The starting design is an antibody Fv modelled against an ASCH domain-containing protein from the TACK group, with its heavy-chain CDR3 lying along a target helix. Nothing here has been assayed: all structures and effects on binding are computed.

Target: MPTFLAKKEVFIWLMQGKKTIDVRKGNPQRGGTIQFICGPHRLLLRVVETQSGRLSDVIRPDNFRQVIPSATSVDDAVAYLRRIYGVYDGVFTAYTVAP

Starting Fv: VH: QVQLPESGPRLVKPSETLSLTCSVSGEIYSLSVYIDTWIRQHPGKGLEWIGNIYYNGNALYSPSLKTRLTISIDTSKNQFYLRLNSATAADTAVYYCARILWDLKKKTNKIIYKQVWGQGTTVTVSS VL: DIVMTQSPLSLPVTPGEPASISCRSSQSLDDNDDYDDLDWYLQKPGQSPQLLIYLGSNRASGVPDRFSGSGSGTYFTLKISRVEAEDVGVYYCMQDLSSPPTFGQGTKVEIK

Predicted complex (target, then binder):
């Protein structure tokens, strides 16, 4: 079961069901469930599907709001993730999650 | 107005199970999800976190109580539960339930905390 | 477990005067997300606890502006600019950085 750290606003989006796609560095980790961690808080979500590629491949016009609910464009969502992940330009995996 | 009455036996014999129910009534509307929490207060002492449960049934427990503790939720009844097995006199306390709501302020996404607490119920573990 | 230490444990006050309570944590409460994961609660006599301040300095809904929280890292302060009679009770700080969340031992505020 992969375990992912989430900043507070991301964790709240996941709890609210507004964020249904979580994008992480690297190839898909094995497991049908992800544990998201924020401080002492934990949230388990089921993995529905995964898609891997460059950041520009996994964030698209049809999905950017499910990745970053506050985003107004693909570029806005990418910029949000760049503030978290920096300059890493390898493989990203988008995890579609559900309760 | 939201209320969270705690209910259950006020006297528990040693080695028996301490069981409490928190019943949530009234409407707090802004989120479909919440964090439900149990906290206790020993006589003349401060507050101790027992554990919490998320809307999806995932529970977290205090390490000191984990081996005896079960927290569960019934979302259809808007209730959550505390079970503490093998009770001892050291479990005598006032037990509080609380519902924690996290939200984000529009436009800024600054975090807003809201909490509602039950009135507390005293449980005595004695022969 | 993160140990939370409050000072003073007893604080007699005169209405209309300011009051200050400190809280020290055994490790930094600065999170990765620009917050200090410290909350303040008030438990009035005979009542359940109520949230006053969250994430270091944010006033909870309905809490009068005479209450303010400040500090960072390992040292935090709750201030009451002008104490009212209704402010009596036991004040607790709590860390929410790591599991288990832990409380300070409490500061009893009472009218002298």
């Amino acid at each position: 079961m992969p375990t992912f750290l989430a900043k507070k606003e991301v964790f709240i989006w996941l709890m609210q069901g507004k964020k249904t796609i979580d994008v992480r560095k690297g190839n898909p980790q094995r497991g049908g469930t992800i544990q998201f961690i924020c401080g002492p808080h934990r949230l388990l979500l089921r993995v529905v599907e995964t898609q891997s590629g460059r950041l520009s491949d996994v964030i698209r016009p049809d999905n950017f709001r499910q990745v970053i609910p506050s985003a107004t464009s693909v570029d806005d969502a990418v910029a949000y993730l760049r503030r978290i992940y920096g300059v890493y330009d390898g493989v990203f995996t988008a995890y579609t999650v559900a309760p | 107005q939201v209320q969270l009455p705690e209910s259950g036996p006020r006297l528990v014999k040693p080695s028996e199970t301490l069981s409490l129910t928190c019943s949530v009534s009234g409407e707090i509307y802004s989120l479909s999800v919440y964090i439900d929490t149990w906290i206790r207060q020993h006589p003349g002492k401060g507050l101790e976190w027992i554990g919490n449960i998320y809307y999806n049934g995932n529970a977290l427990y205090s390490p000191s109580l984990k081996t005896r503790l079960t927290i569960s939720i019934d979302t259809s009844k808007n209730q959550f539960y505390l079970r503490l097995n093998s009770a001892t006199a050291a479990d005598t306390a006032v037990y509080y339930c609380a519902r924690i709501l996290w939200d984000l302020k529009k436009k800024t996404n600054k975090i807003i905390y809201k909490q509602v607490w039950g009135q507390g119920t005293t449980v005595t573990v004695s022969s | 477990d993160i140990v939370m230490t409050q000072s003073p444990l007893s604080l007699p006050v005169t209405p209309g005067e300011p009051a200050s309570i400190s809280c020290r944590s055994s490790q930094s409460l600065d999170d990765n997300d620009d917050y200090d994961d410290l909350d303040w609660y008030l438990q009035k006599p005979g009542q359940s606890p109520q949230l006053l301040i969250y994430l270091g300095s944010n006033r909870a809904s309905g809490v009068p502006d005479r209450f303010s929280g400040s500090g960072s890292g390992t040292y935090f302060t709750l201030k009451i600019s002008r104490v009212e009679a209704e402010d009596v009770g036991v004040y607790y700080c709590m860390q929410d950085l790591s599991s288990p969340p832990t409380f300070g031992q409490g500061t009893k505020v009472e009218i002298k």

Numbering runs sequentially along each chain. Residues marked HC or LC belong to the antibody's heavy or light chain, and unmarked ones to the target.

HC Trp102, HC Leu104 and HC Ile111 converge on Ile12 in that helix. Nearby, Lys8 forms salt bridges with LC Asp31 and LC Asp37. His41, on a strand, takes hydrogen bonds from HC Tyr54 and LC Asp96. Each mutant is built on the best design so far, the incumbent, and compared with it.

The first mutant combines HC L104M and HC I111G, both in CDR3. HC Leu104 packs against Glu9, Ile12 and Trp13, and HC Ile111 against Lys8 and Ile12. In silico, the pair should lower affinity sharply. No reliable pose emerges, so there are no new contacts to read. Glycine removes a hydrophobic side chain and makes the loop more flexible, a plausible cause, though the methionine may contribute.

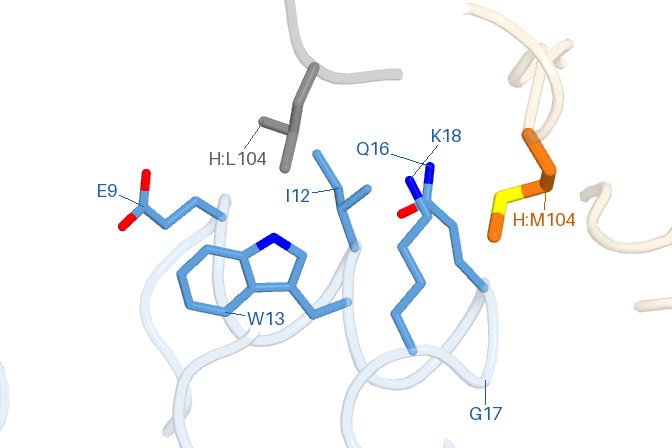
HC L104M, with the mutant laid onto the earlier pose, shows the old side chain in gray, the new in orange and target residues, including Glu9, Ile12 and Trp13, in blue. These views use one predicted model apiece and draw its polar contacts as dashes; the text counts only contacts that most of the models share.

Next come HC S32G and HC N58I. HC Ser32 has no steady contact, and HC Asn58 only grazes Arg42, Leu43 and Leu44. This mutant is predicted to bind about as well as the incumbent. HC Ile58 settles against Leu44 and LC Asp33 gains a salt bridge to Lys7, while HC Leu104 leaves Glu9. Extra packing at this edge seems to be worth little.

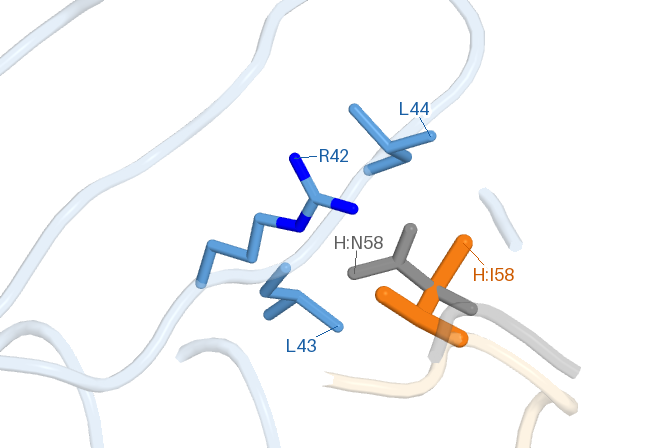
HC N58I is shown with Arg42, Leu43 and Leu44.

HC Y54H is paired with LC Y35T. HC Tyr54 both packs on His41 and hydrogen-bonds to it, while LC Tyr35 lies against Lys8. With these changes, the antibody's hold is predicted to loosen. HC His54 packs on Phe11 and His41 and bonds to the Arg42 backbone, but the hydrogen bond to His41 is gone, and LC Thr35 scarcely reaches Lys8. Either lost tyrosine could account for the decline.

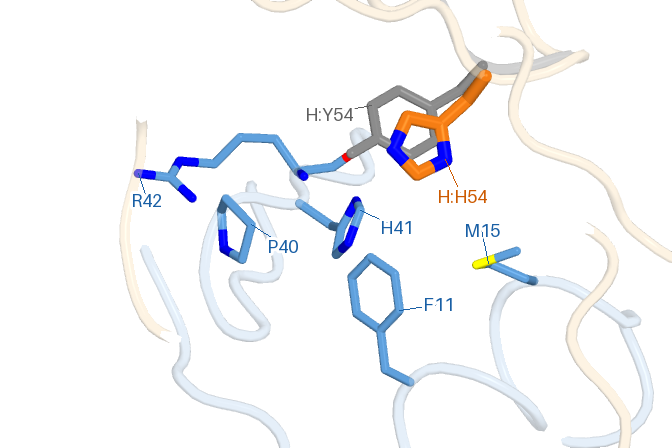
HC Y54H is shown with Phe11, Met15, Pro40, His41 and Arg42.

The next mutant carries HC L104V and LC S99N. HC Leu104 covers Glu9, Ile12 and Trp13, and LC Ser99 rests on Pro40. The computed verdict is a large gain, and both changes pass into a new incumbent. HC Val104 keeps all three partners, whereas LC Asn99 only brushes Pro40. Elsewhere, HC Leu60 picks up Pro40, HC Trp102 picks up Met15, and HC Asn109 picks up Trp13. The shorter valine may let the loop seat more snugly, but its share cannot be separated from the asparagine's.

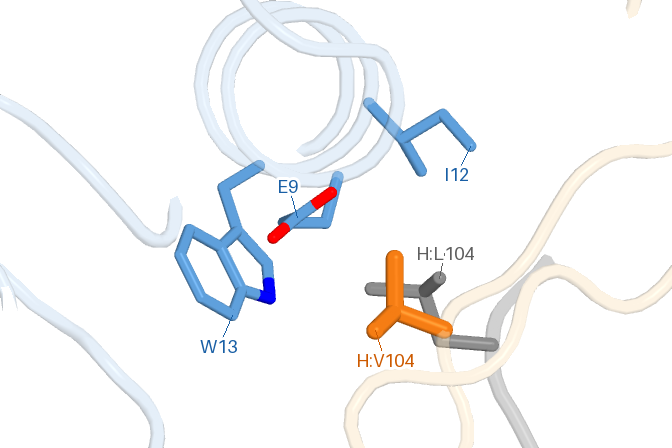
HC L104V is shown with Glu9, Ile12 and Trp13.

HC N109Y and LC L55Y introduce two aromatics. HC Asn109 packs on Trp13 and hydrogen-bonds to Ser70, and LC Leu55 touches Lys8. The pair is predicted to be neutral for binding. HC Tyr109 spreads across Glu9, Trp13, Ile68, Ser70 and Tyr80, and LC Tyr55 stays on Lys8. However, HC Trp102 trades Met15 for Lys8, and LC Asp96 loses its bond to His41, so the broader footprint may be offset by shifts elsewhere.

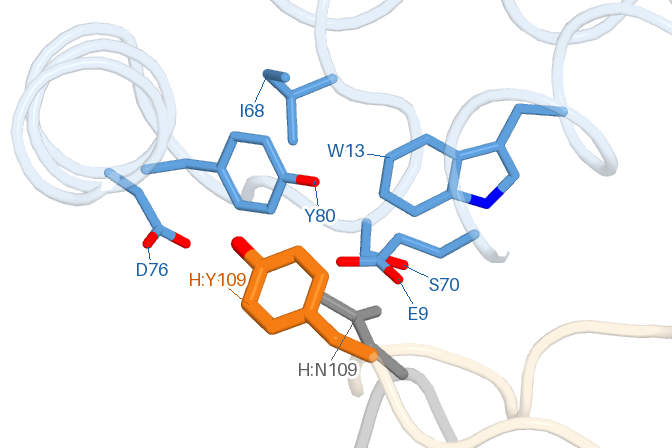
HC N109Y is shown with Glu9, Trp13, Ile68, Ser70 and Tyr80.

Now take HC L60Y with HC D103T. HC Leu60 packs on Pro40, and HC Asp103 hydrogen-bonds to Gln16. The mutant is expected to lose a great deal of affinity. HC Tyr60 lies against Arg42 instead of Pro40, bonding to its backbone, while HC Thr103 gives up Gln16 and just grazes Ile12. The ring may be too bulky for the leucine's place, or the β-branched threonine may disturb CDR3.

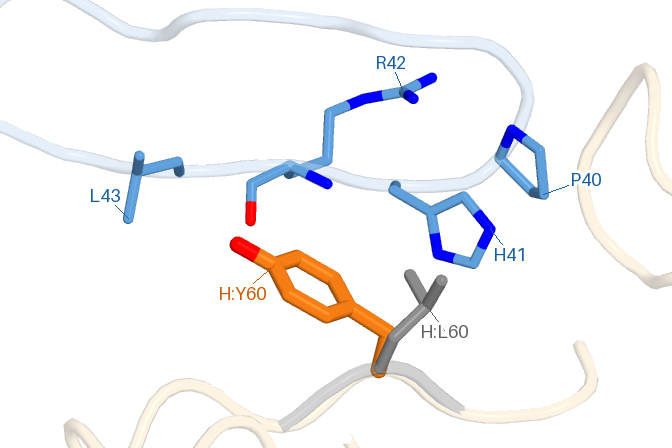
HC L60Y is shown with Pro40, His41, Arg42 and Leu43.

HC N52T and HC N58D both fall in CDR2, where HC Asn52 brushes His41 and HC Asn58 has no steady partner. In silico, they should not appreciably alter affinity. Neither new side chain engages the target consistently, which fits two positions contributing little directly.

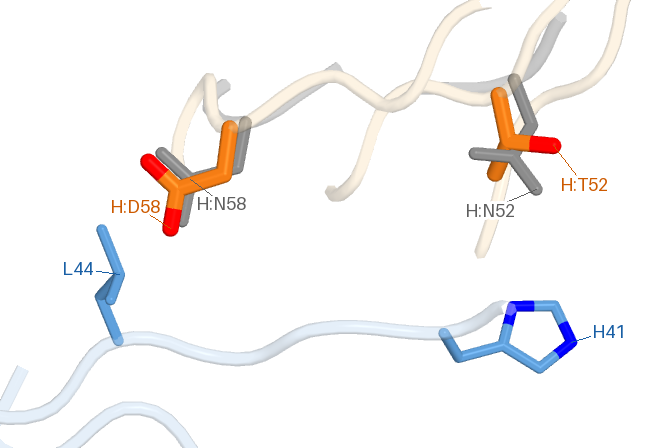
HC N52T and HC N58D are shown with His41 and Leu44.

HC Y55K comes with HC D103E. HC Tyr55 packs on Met15 and bonds to its backbone, and HC Asp103 bonds to Gln16. The mutant is predicted to bind about as avidly as the incumbent. HC Lys55 makes no lasting contact and HC Glu103 merely skims Ile12, so the old interactions look dispensable. Losing the Gln16 bond is therefore unlikely, by itself, to explain the earlier drop with HC L60Y and HC D103T.

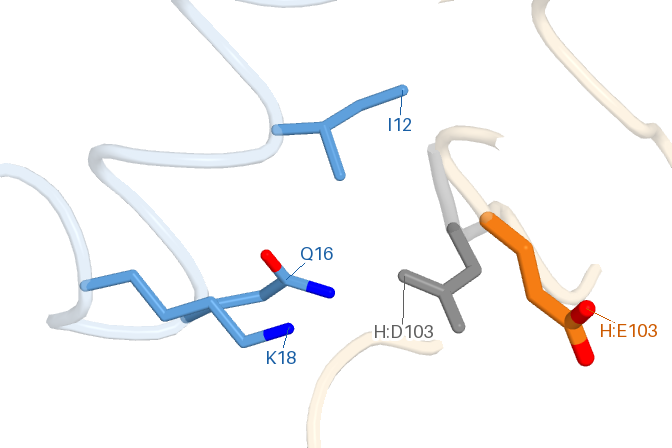
HC D103E is shown with Ile12, Gln16 and Lys18.

In the light chain, LC D37Y is combined with LC L97R. LC Asp37 forms a salt bridge with Lys8, and LC Leu97 lightly touches Gly39 and Pro40. With both present, the hold is predicted to tighten, and this becomes the incumbent. LC Tyr37 packs on Cys38, while LC Arg97 stays as marginal as the leucine. Lys8 also loses its salt bridge to LC Asp31, but gains packing from HC Trp102 and HC Tyr113, plus a hydrogen bond from the latter. An unfavorable approach of LC Asp33 to Glu9 disappears. Aromatic cover for the lysine and less charge repulsion could both help, though neither change is isolated.

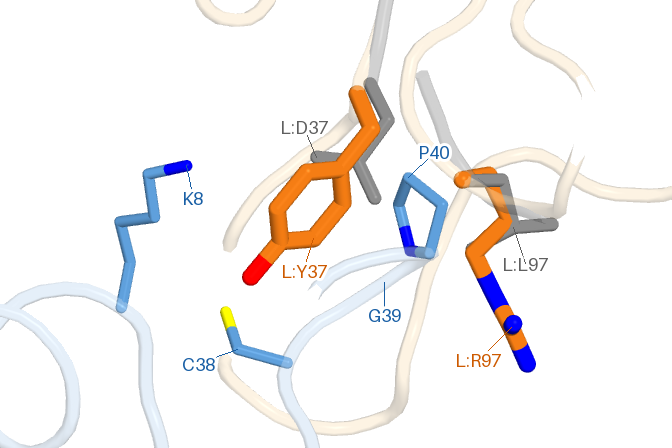
LC D37Y and LC L97R are shown with Lys8, Cys38, Gly39 and Pro40.

HC L31S and LC S98G follow. HC Leu31 has no steady contact, and LC Ser98 sits just within reach of Pro40. The computed verdict is neutral. HC Ser31 remains unengaged and LC Gly98 still skims Pro40, suggesting that neither original side chain bears much load.

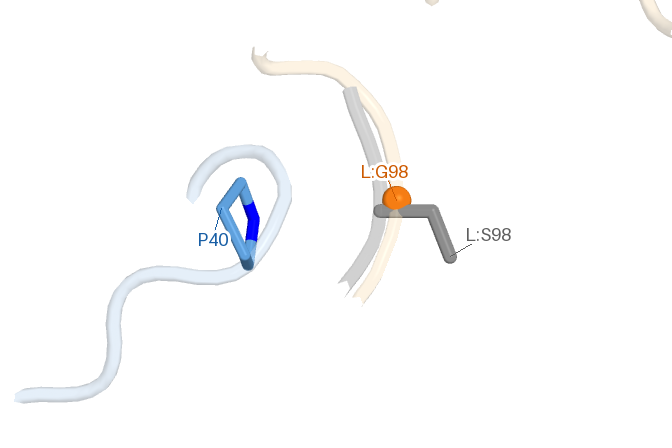
LC S98G is shown beside Pro40.

The next pair is HC K110D and LC D31F. HC Lys110 has no regular partner, and LC Asp31 by now only grazes Gly39. Together they are predicted to be neutral for binding. HC Asp110 stays clear of the target, and LC Phe31 packs on Ile37, Cys38 and Gly39. Meanwhile LC Tyr35 loses a hydrogen bond to Glu9, LC Asp96 leaves His41, and LC Asn99 slips from Pro40, on which it packs in the incumbent. The new patch may simply replace contacts given up nearby.

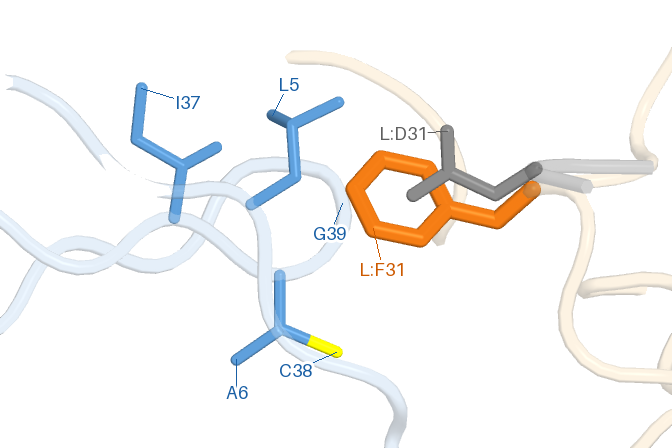
LC D31F is shown with Leu5, Ala6, Ile37, Cys38 and Gly39.

HC Y113E is joined by the reversion LC Y37D. HC Tyr113 packs on Lys8 and hydrogen-bonds to it, and LC Tyr37 lies on Cys38. The mutant is expected to keep the incumbent's affinity. HC Glu113 finds no steady partner, but LC Asp37 restores its salt bridge to Lys8, and LC Tyr35 bonds to that residue's backbone. Lys8 apparently accepts either an acidic or an aromatic setting, which cautions against crediting the earlier gain to LC Tyr37 alone.

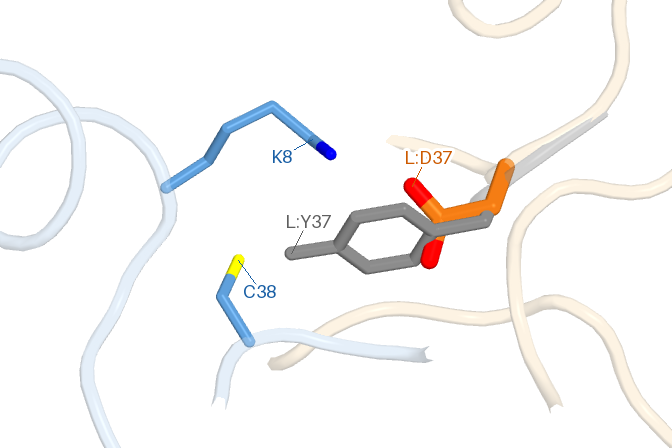
LC Y37D is shown with Lys8 and Cys38.

HC I111Y and LC N99W enlarge two side chains. HC Ile111 packs on Lys8, Glu9 and Ile12, and LC Asn99 on Pro40. In silico, this should lower affinity severely. The complex cannot be modelled with confidence. Crowding is a reasonable guess, since both rings replace residues already against the target, but either could be responsible.

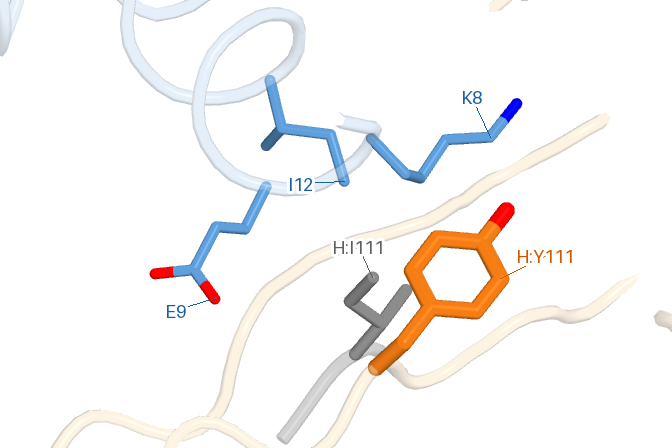
HC I111Y is shown with Lys8, Glu9 and Ile12.

Another mutant pairs HC Y34I with HC I111V. HC Tyr34 makes no steady contact, while HC Ile111 sits on Lys8, Glu9 and Ile12. The mutant is predicted to bind more avidly than the incumbent, and takes its place. HC Val111 retains the same partners, and HC Ile34 stays off the target. HC Leu31 gains a backbone hydrogen bond to Gln16, HC Tyr54 reaches Met15 and LC Tyr37 packs on Lys8, although some packing on Gln16, Lys8 and His41 is lost elsewhere. A compact side chain may again fit the helix better, or HC Ile34 may act indirectly through CDR1.

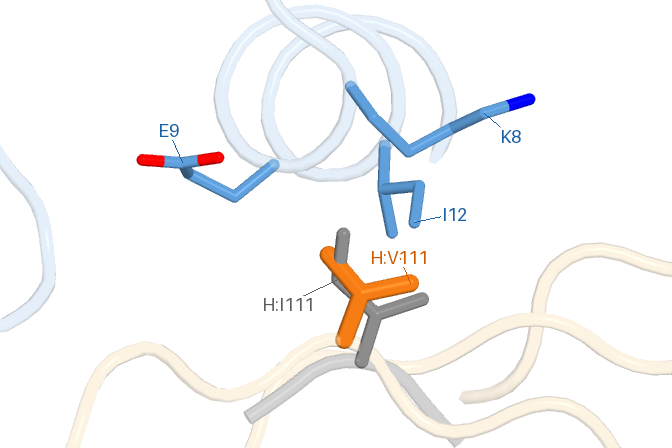
HC I111V is shown with Lys8, Glu9 and Ile12.

HC V111Y is then tried with LC Y37V. HC Val111 contacts Lys8, Glu9 and Ile12, and LC Tyr37 contacts Lys8 and Cys38. With these changes, the hold is predicted to loosen greatly. HC Tyr111 keeps Lys8 but exchanges Glu9 and Ile12 for Pro40 and His41, and LC Val37 lands on Pro40. HC Leu60 loses Pro40, HC Val104 loses Trp13, and HC Tyr113 no longer bonds to Lys8. The interface appears to have shifted. Tyrosine at HC 111 is the likelier cause, being common to two steep declines, though never tested alone.

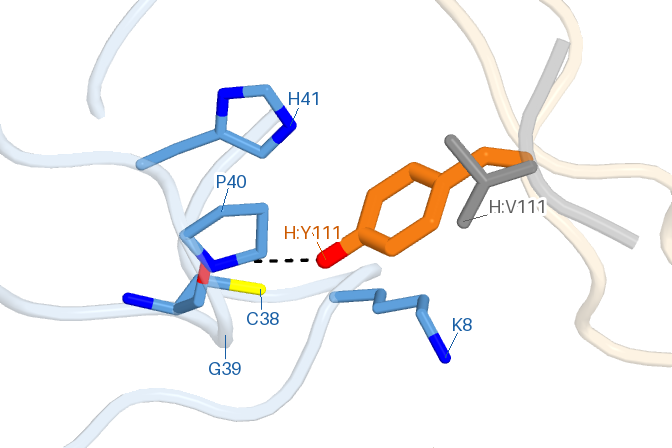
HC V111Y, with the old binder laid onto the new pose, is shown with Lys8, Cys38, Gly39, Pro40 and His41.

HC L31S returns, this time with HC N109D. HC Leu31 now bonds to Gln16 through its backbone, and HC Asn109 packs on Trp13 and bonds to Ser70. The computed verdict is neither gain nor loss. All these contacts survive, presumably because a backbone bond needs no particular side chain and aspartate closely matches asparagine in shape.

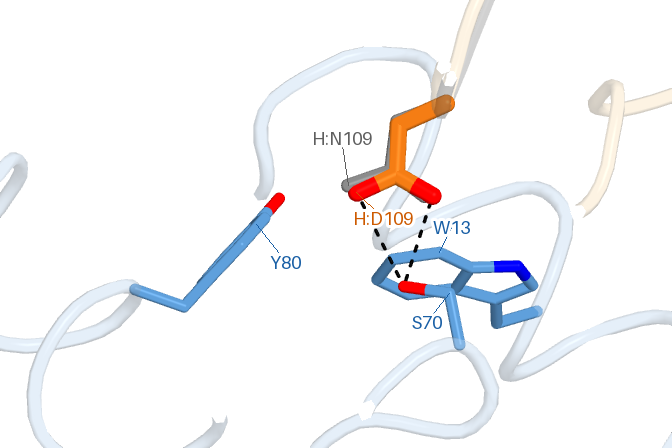
HC N109D is shown with Trp13, Ser70 and Tyr80.

HC Y113E is next combined with LC D31F. HC Tyr113 hydrogen-bonds to Lys8, and LC Asp31 brushes Leu5 and Gly39. The combination is predicted to be neutral for binding. HC Glu113 again goes unpartnered, while LC Phe31 covers Leu5, Ile37, Cys38 and Gly39. Lys8 loses LC Leu55 but gains HC Trp102 and a bond from LC Asp33 to its backbone, so its neighbors seem able to compensate for one another.

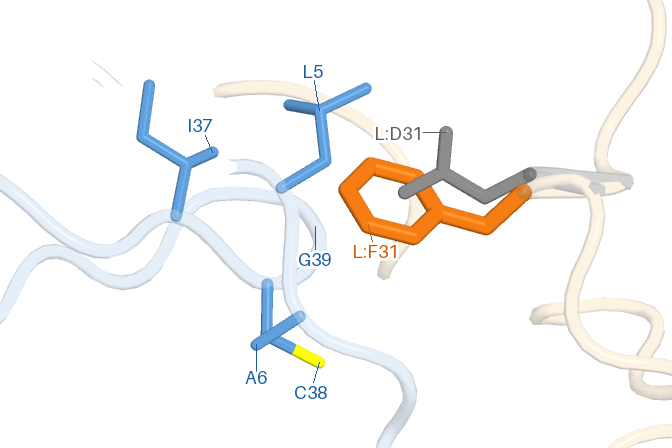
LC D31F is shown against Leu5, Ile37, Cys38 and Gly39.

LC D31F is also paired with LC S98G. LC Asp31 makes glancing contact with Leu5 and Gly39, as LC Ser98 does with Pro40. The mutant is expected to retain roughly the incumbent's affinity. LC Phe31 covers the same patch as before, and LC Gly98 hardly engages Pro40. LC Asp33 bonds to the Lys8 backbone, but LC Asp34 loses a salt bridge to Lys7 and LC Tyr35 its bond to Glu9. The phenylalanine again seems to trade contacts without net benefit.

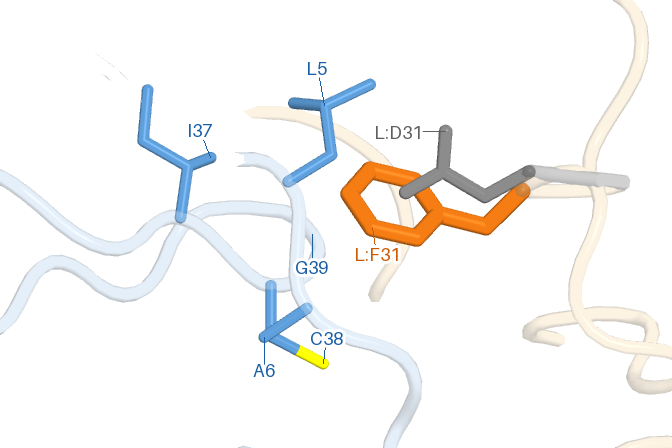
LC D31F is shown among Leu5, Ala6, Ile37, Cys38 and Gly39.

The best design overall carries HC Y34I, HC L104V and HC I111V, with LC D37Y, LC L97R and LC S99N. Its interface is modelled confidently, and it is predicted to bind far better than the start.

Its sequence: VH: QVQLPESGPRLVKPSETLSLTCSVSGEIYSLSVIIDTWIRQHPGKGLEWIGNIYYNGNALYSPSLKTRLTISIDTSKNQFYLRLNSATAADTAVYYCARILWDVKKKTNKVIYKQVWGQGTTVTVSS VL: DIVMTQSPLSLPVTPGEPASISCRSSQSLDDNDDYDYLDWYLQKPGQSPQLLIYLGSNRASGVPDRFSGSGSGTYFTLKISRVEAEDVGVYYCMQDRSNPPTFGQGTKVEIK

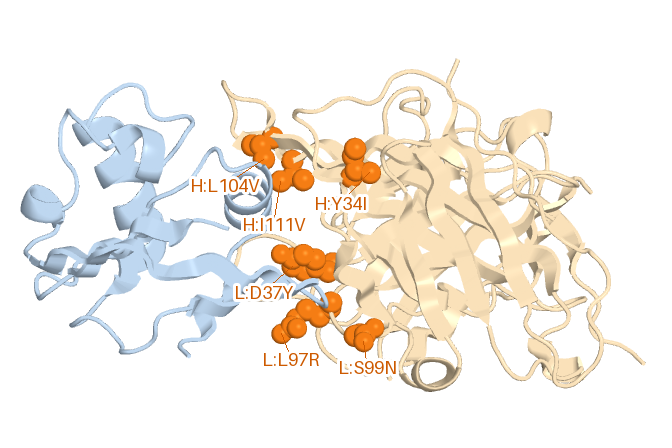
The whole final complex has the target in pale blue, the antibody in pale orange and the side chains that differ from the start as orange spheres.

The predictions favor a close hydrophobic fit to the helix around Ile12, with compact valines at HC 104 and HC 111 accompanying HC Trp102, which was never varied and also covers Phe11 and His41. At Pro40 and His41, they favor retaining leucine at HC 60 and a hydrogen-bonding tyrosine at HC 54. LC Tyr35 is worth keeping against Lys8 and Glu9, while LC 37 can meet Lys8 with either tyrosine or aspartate. A small polar residue at HC 109 suffices for Trp13 and Ser70.

Extra packing at the rim, from HC 58, HC 109 or LC 31, brings no predicted benefit. The changes to avoid are glycine or tyrosine at HC 111 and, more tentatively, large aromatics at HC 60 or LC 99. Because every change came with a partner, these preferences remain inferences, but they point to a target that rewards a well-fitted core more than a larger footprint.